# A nanobody against an HMA domain-containing protein from Mycoplasmatota

Target sequence: MDMEKHMSIKGITCAGCLNRIDQGLKALGVFKFDYDFVNHDALIFYDDEDTSIDEIIKTINDMGYEANSI

Starting nanobody (VHH, 123 residues): QVQLVESGGGLVQAGGSLRLSCAASESISNFLFMGWFRQAPGPEREFVATILIISGSPYYRNSVKGRFTISRDNAKNTVYLQMNNMKPEDTAVYYCAALPDSEYSSSDDYWYWGQGTQVTVSS

A model of the two together, with the target as the first chain:
Amino acid sequence: MDMEKHMSIKGITCAGCLNRIDQGLKALGVFKFDYDFVNHDALIFYDDEDTSIDEIIKTINDMGYEANSI
Amino acid sequence: QVQLVESGGGLVQAGGSLRLSCAASESISNFLFMGWFRQAPGPEREFVATILIISGSPYYRNSVKGRFTISRDNAKNTVYLQMNNMKPEDTAVYYCAALPDSEYSSSDDYWYWGQGTQVTVSS
């Protein structure tokens, strides 16, 4: 089932960081990533048969950023 | 230009095992992620397994957890997918994929893809 989840992501210090996260999340089957620069919030679209919100958060943290559920 | 060459595909009976290999034309330490996607007839490519290169952390599609194992050999610039207890639903073309680790990458053409190797699981 397609899921839509909201999270905060901190530690983004350059334009390339968003692309790095966006492309890295595709490595887990995430198919859309929308980031709000003002609020440091993200909207994540994924299939729960591919991955979970916990795996997505873990991946972003493993990449060196700080992701938390909202 | 990175080249990825898959091998190890073929026909296997249900419950059997196959091991896929993907050799890269350059050091895999240059990538952020490397791994495997698959495509059955019809639908889009689906995530199977990837590894975050700097940490070695593996990530798996839920339906393959406990059956498939991704690993790497940095000296050979190769990533492996060990597929055990295979099921007919695993039948697909398996593609090796690699994501360069570049904070300056454009959003276009960021993943490198192999040509694919057919895996068929007979019941």

The site spans two helical stretches of the target, Ala15 to Leu28 and Glu55 to Met63, and nearby loops, including an acidic one at Asp48 to Asp50. Numbering is sequential along each chain, with no antibody scheme, and all mutations are in the nanobody. Every structure and every effect on binding described here comes from computation, not experiment.

## CDR2 against the target's helices

Problem: Tyr59, in CDR2, rests against the target's Leu28 and Thr59 and hydrogen-bonds to its Asp62. How does Tyr59Asp compare with the starting design, our initial running best?

Solution: Predicted affinity is far lower, and the variant cannot be placed reliably on the target. Aspartate probably fails to replace the ring's packing while bringing a negative charge near the target's Asp62.

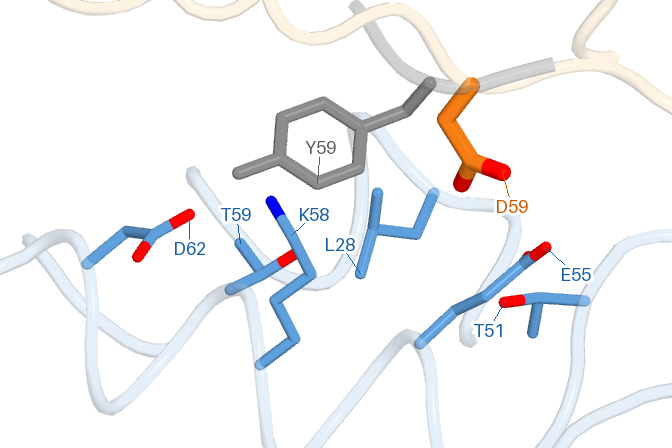
Tyr59Asp near the target's Leu28, Thr59 and Asp62, with the old side chain gray, the new one orange and target residues blue. Dashes in these pictures mark polar contacts in a single prediction; the text counts only contacts that most of the models share.

## CDR3 along the first helix

Problem: In CDR3, Glu103 touches the target's Gly16, and Trp111 lies against its Ala27. What follows from Glu103Asn/Trp111Ile?

Solution: The pair is predicted to be harmful, and the binding arrangement becomes uncertain. Losing either a charge or a broad aromatic surface could be responsible.

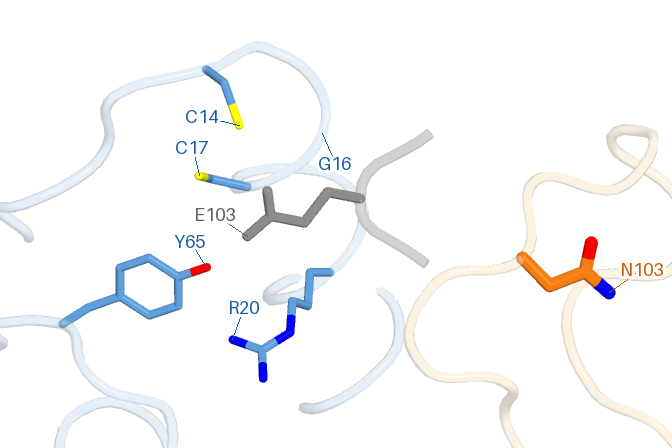
Glu103Asn, laid onto the earlier design's pose, near the target's Gly16, Cys17, Arg20 and Tyr65.

Problem: Asp101, also in CDR3, forms a salt bridge with the target's Arg20, while Tyr110 leans on its Gln23. What does Asp101Pro/Tyr110Trp do?

Solution: The modelled interface deteriorates sharply, leaving no trustworthy geometry. Proline cannot form the salt bridge and restricts the backbone, though the bulkier tryptophan may share the blame.

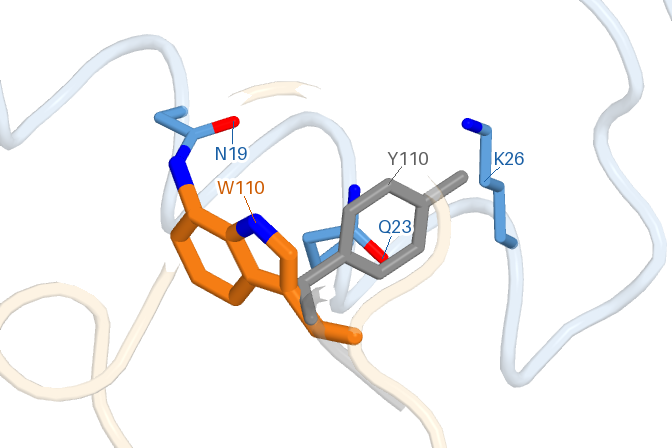
Tyr110Trp beside the target's Asn19, Gln23 and Lys26.

Problem: Suppose only Tyr110, the ring against the target's Gln23, changes. How does Tyr110Arg fare?

Solution: Predicted affinity is higher, and this variant becomes the running best. Arg110 only grazes the target's Gln23, but neighbouring Trp111 gains a hydrogen bond to that residue's backbone and a contact with the target's Lys26. The salt bridge from framework Lys65 to the target's Glu55 is lost. The benefit may be indirect, with a flexible side chain letting Trp111 settle against the helix.

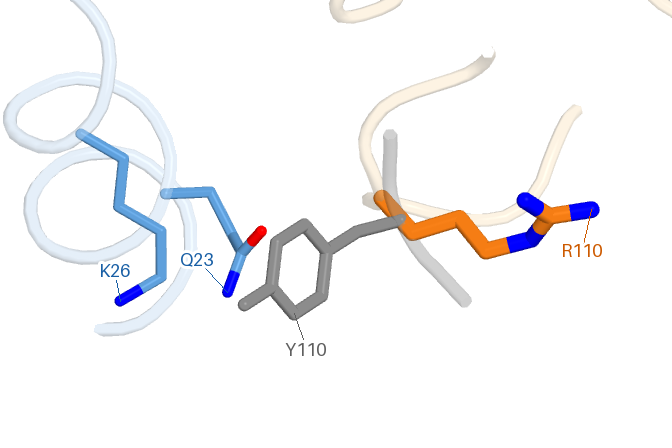
Tyr110Arg beside the target's Gln23 and Lys26.

## Around the target's Asp62 and Arg20

Problem: Leu52, in CDR2, sits against the target's Asp62. What happens when Leu52Tyr puts a ring and a hydroxyl there?

Solution: The mutation is predicted to be harmful. Yet Tyr52 keeps the contact and adds a hydrogen bond to the backbone of the target's Asp62, while framework Phe47 reaches the target's Gly29. These contacts do not explain the decline, a reminder that an extra hydrogen bond need not improve a design.

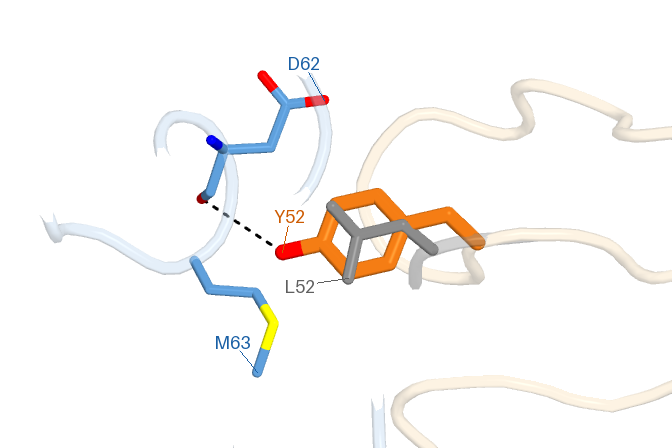
Leu52Tyr beside the target's Asp62 and Met63.

Problem: Asp101Glu keeps the charge that pairs with the target's Arg20 and lengthens the side chain by one carbon. What is the effect?

Solution: Predicted affinity falls steeply, and no dependable complex emerges. Charge alone is evidently insufficient in the model. Aspartate's short reach may suit both the salt bridge and the shape of CDR3.

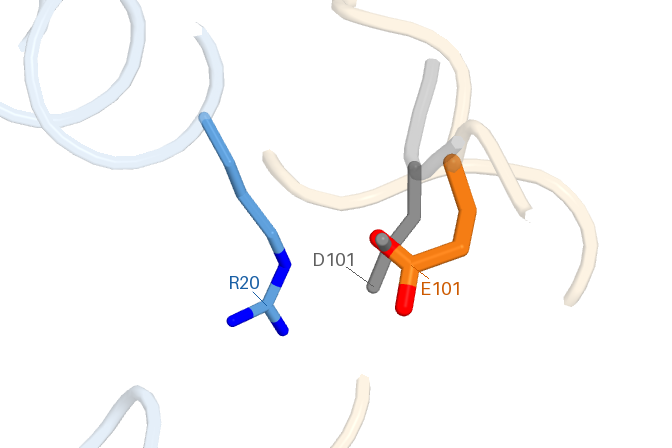
Asp101Glu beside the target's Arg20.

Problem: Leu32, in CDR1, spans the two helices by touching the target's Arg20 and Met63. Where does Leu32Ser lead?

Solution: The modelled interface deteriorates greatly, and the nanobody's placement is unresolved. Small, polar serine probably cannot cover the methionine and the hydrocarbon stem of the arginine as leucine does.

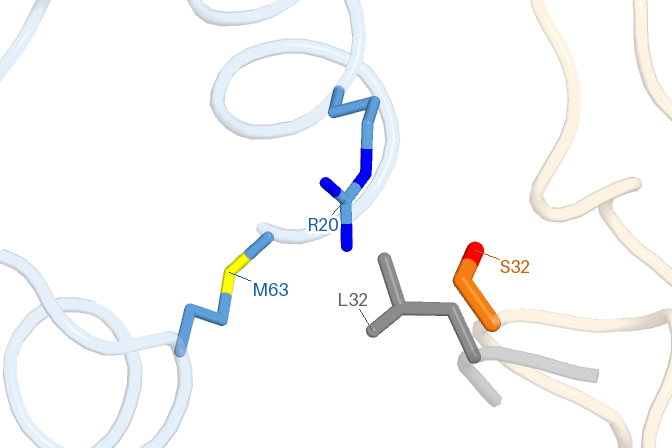
Leu32Ser with the target's Arg20 and Met63.

## Backbone hydrogen bonds to the first helix

Problem: In the running best, Asp109 of CDR3 hydrogen-bonds through its backbone to the target's Asn19. What comes of removing its charge with Asp109Asn?

Solution: The modelled interface improves, so this variant, which retains Arg110, is the new running best. The backbone bond survives. Elsewhere, the nanobody's Glu103 gains a contact with the target's Arg20 and a hydrogen bond to its Tyr65, and framework Phe47 meets the target's Gly29. A neutral side chain of similar shape may let this acidic CDR3 sit more favorably.

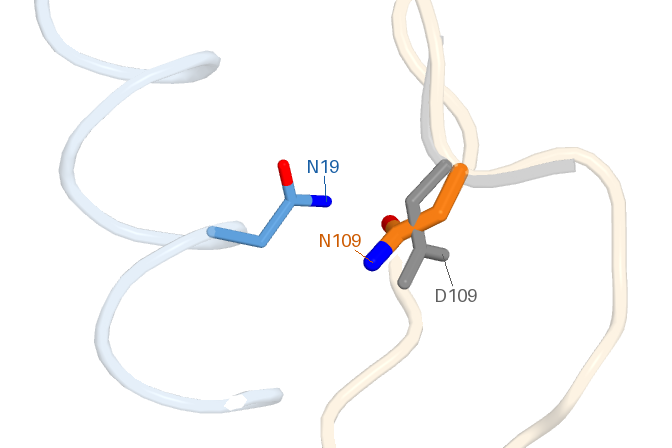
Asp109Asn beside the target's Asn19.

Problem: Thr50, in CDR2, touches the target's Ala27 and hydrogen-bonds to its backbone. What should we expect of Thr50Ile?

Solution: It is predicted to be very harmful, with no credible docked structure. Isoleucine keeps the branching but is larger and has no hydroxyl, so it probably crowds the helix and leaves a backbone group without its partner.

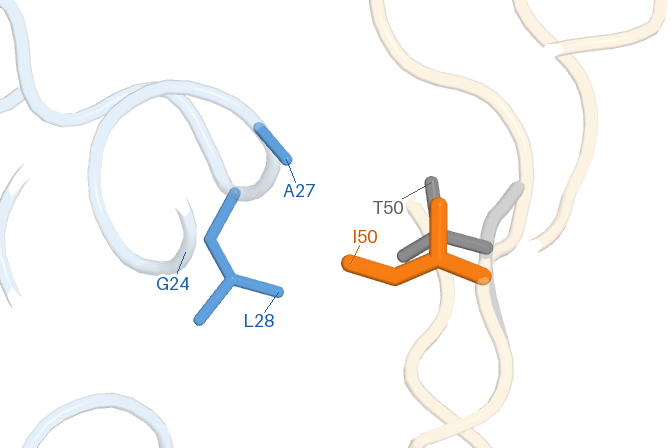
Thr50Ile near the target's Gly24, Ala27 and Leu28.

## The surface between the helices

Problem: Phe33, in CDR1, covers the target's Gly24, Ala27, Leu28 and Thr59, and Asn109 of CDR3 makes the backbone bond to its Asn19. How does Phe33Lys/Asn109Ser perform?

Solution: Predicted affinity is much lower, and the model of the complex is unreliable. Putting a charge on a largely nonpolar patch is the likelier cause, but the serine's effect cannot be separated out.

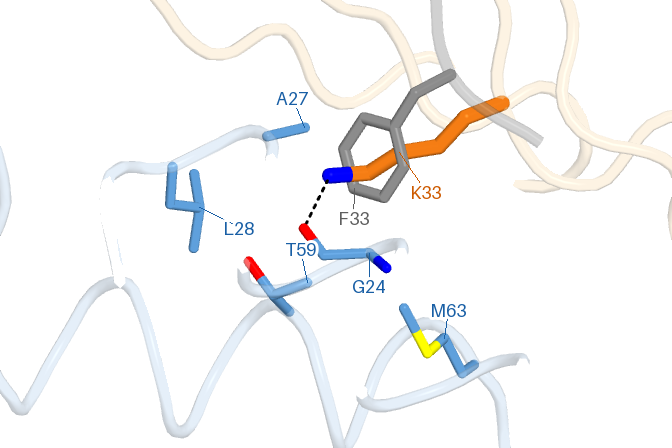
Phe33Lys among the target's Gly24, Ala27, Leu28, Thr59 and Met63.

Problem: Leu32 contacts the target's Arg20 and Met63. The nanobody's Tyr59 now touches the target's Leu28 and hydrogen-bonds to its Thr59 and Asp62. What about Leu32Ile/Tyr59Leu?

Solution: The modelled interface deteriorates severely, and no convincing orientation is found. Both replacements are hydrophobic, but isoleucine branches differently and leucine lacks tyrosine's ring and hydroxyl. Either difference could matter.

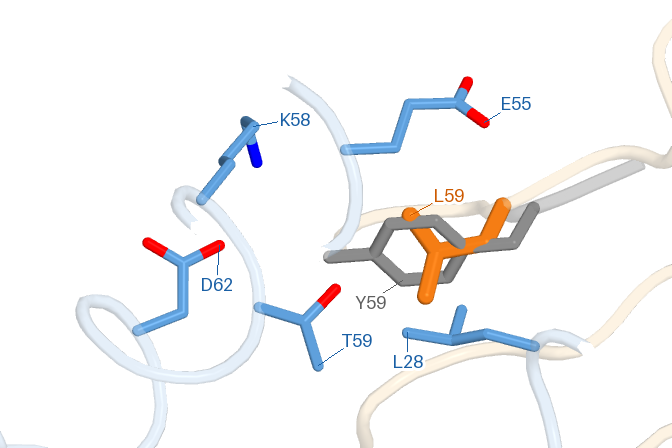
Tyr59Leu near the target's Leu28, Thr59 and Asp62.

Problem: Leu52 of CDR2 meets the target's Asp62, and Leu99 of CDR3 meets its Gln23. What if Leu52Ala/Leu99Trp shrinks one and enlarges the other?

Solution: The combination is predicted to be strongly harmful, and its contacts are too uncertain to read. Alanine may leave a gap, tryptophan may crowd the helix, or both.

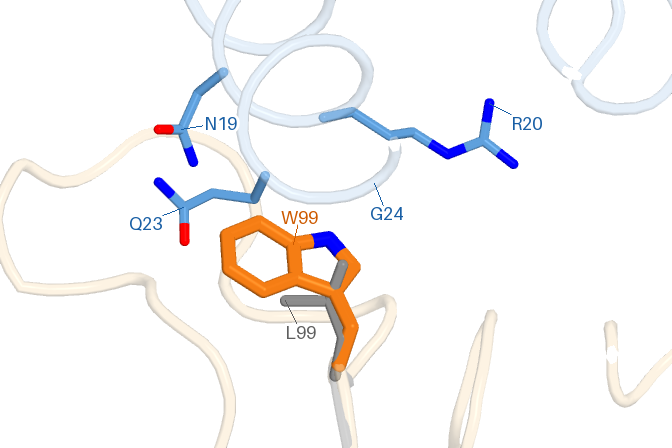
Leu99Trp, laid onto the earlier design's pose, near the target's Asn19, Arg20, Gln23 and Gly24.

Problem: Leu32Gln offers the target's Arg20 and Met63 a polar side chain of roughly leucine's size. How do they receive it?

Solution: Predicted affinity drops a long way. Gln32 still touches the target's Arg20 but no longer its Met63. The nanobody's Phe33 also loses the target's Leu28, and its Glu103 loses the target's Arg20 and Tyr65. Together with the serine result, this suggests that leucine's nonpolar tip helps seat the surrounding interface.

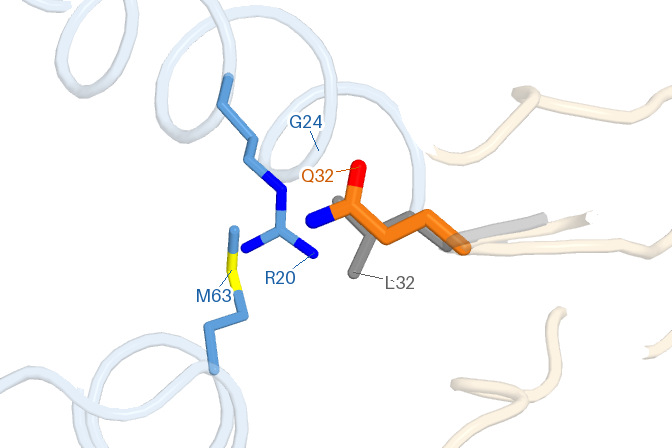
Leu32Gln with the target's Arg20, Gly24 and Met63.

## The rim of the site

Problem: Ser55, in CDR2, only brushes the target's Asp62, and Tyr104, in CDR3, has no consistent contact with the target. What does Ser55Asn/Tyr104Ser bring?

Solution: The pair is predicted to be helpful and joins Asn109 and Arg110 in the running best. Asn55 hydrogen-bonds to the target's Asp62, while Ser104 lightly touches its Gly16. Asparagine's longer reach is a plausible reason, but removing the large ring could also contribute, and neither mutation is tested alone.

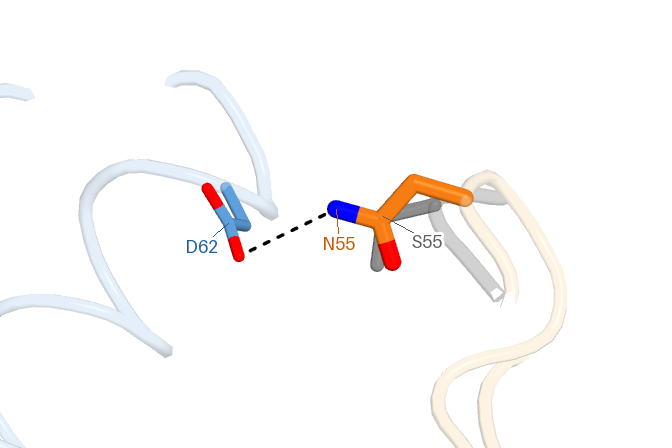
Ser55Asn beside the target's Asp62.

## CDR1 and its neighbours

Problem: Leu32 lies against the target's Arg20 and Met63, and Asp101 pairs with that same arginine. What is the result of Leu32Arg/Asp101Arg?

Solution: The modelled interface deteriorates drastically, and the nanobody shifts. Arg32 keeps only the target's Met63, and Arg101 finds no lasting partner. The nanobody's Leu52 and Asn55 let go of the target's Asp62, and its Phe47 leaves the target's Asp50. New hydrogen bonds, from framework Asn62 and Lys65 to the target's acidic loop and from Asn109 to the target's Arg20, do not compensate. Two positive charges near that arginine probably repel it, on top of removing the salt bridge.

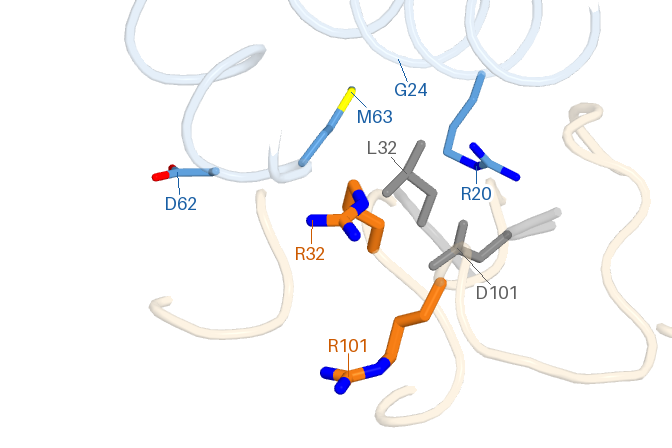
Leu32Arg/Asp101Arg near the target's Arg20, Gly24, Asp62 and Met63.

Problem: Phe33Ile swaps the ring covering the target's Gly24, Ala27, Leu28 and Thr59 for a branched hydrocarbon. How does the interface respond?

Solution: Predicted affinity is lower. The nanobody repositions, with Ile33 touching the target's Gln23 and Ala27. Leu32 trades the target's Met63 for its Gln23, and Phe47 loses the target's Ala27 and Leu28, although Leu52 and Ile54 gain contacts on the target's second helix. A flat ring seems to fill the space over the target's small glycine and alanine better than isoleucine can.

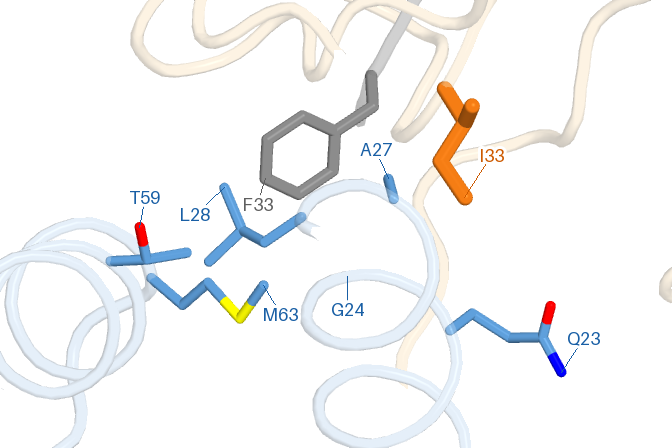
Phe33Ile among the target's Gln23, Gly24, Ala27, Leu28, Thr59 and Met63.

## The whole interface

The best design overall carries Ser55Asn/Tyr104Ser/Asp109Asn/Tyr110Arg. Its predicted affinity is far higher than that of the start, and its interface is modelled with confidence.

Final sequence: QVQLVESGGGLVQAGGSLRLSCAASESISNFLFMGWFRQAPGPEREFVATILIINGSPYYRNSVKGRFTISRDNAKNTVYLQMNNMKPEDTAVYYCAALPDSESSSSDNRWYWGQGTQVTVSS

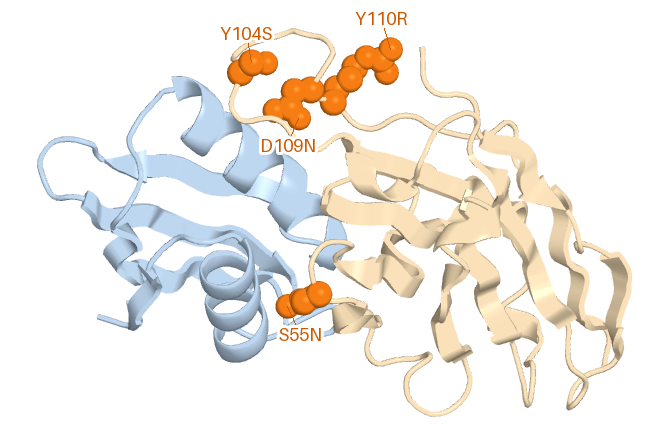
The final complex, with the target pale blue, the nanobody pale orange and side chains that differ from the start as orange spheres.

The predictions favor a closely fitted nonpolar core on the nanobody: leucine at 32 against the target's Arg20 and Met63, phenylalanine at 33 over its Gly24, Ala27 and Leu28, and tyrosine at 59 for packing and hydrogen bonding. Around that core they favor threonine at 50 for the backbone of the target's Ala27, leucine over tyrosine at 52, and aspartate specifically at 101 for the target's Arg20.

In the final model, the nanobody's Glu103 forms another salt bridge to that arginine, and Leu99 and Trp111 lie along the first helix, though these three are changed only in pairs. Framework Phe47 extends the packing, Arg61 and Asn62 engage the target's acidic loop, and Lys65 again pairs with the target's Glu55.

The predicted gains come from the periphery: neutral asparagine at 109, flexible arginine at 110, and asparagine at 55 together with serine at 104. The predictions advise against polar or charged replacements in the core, against positive charges facing the target's Arg20, and against assuming that similar side chains, such as glutamate and aspartate, are interchangeable.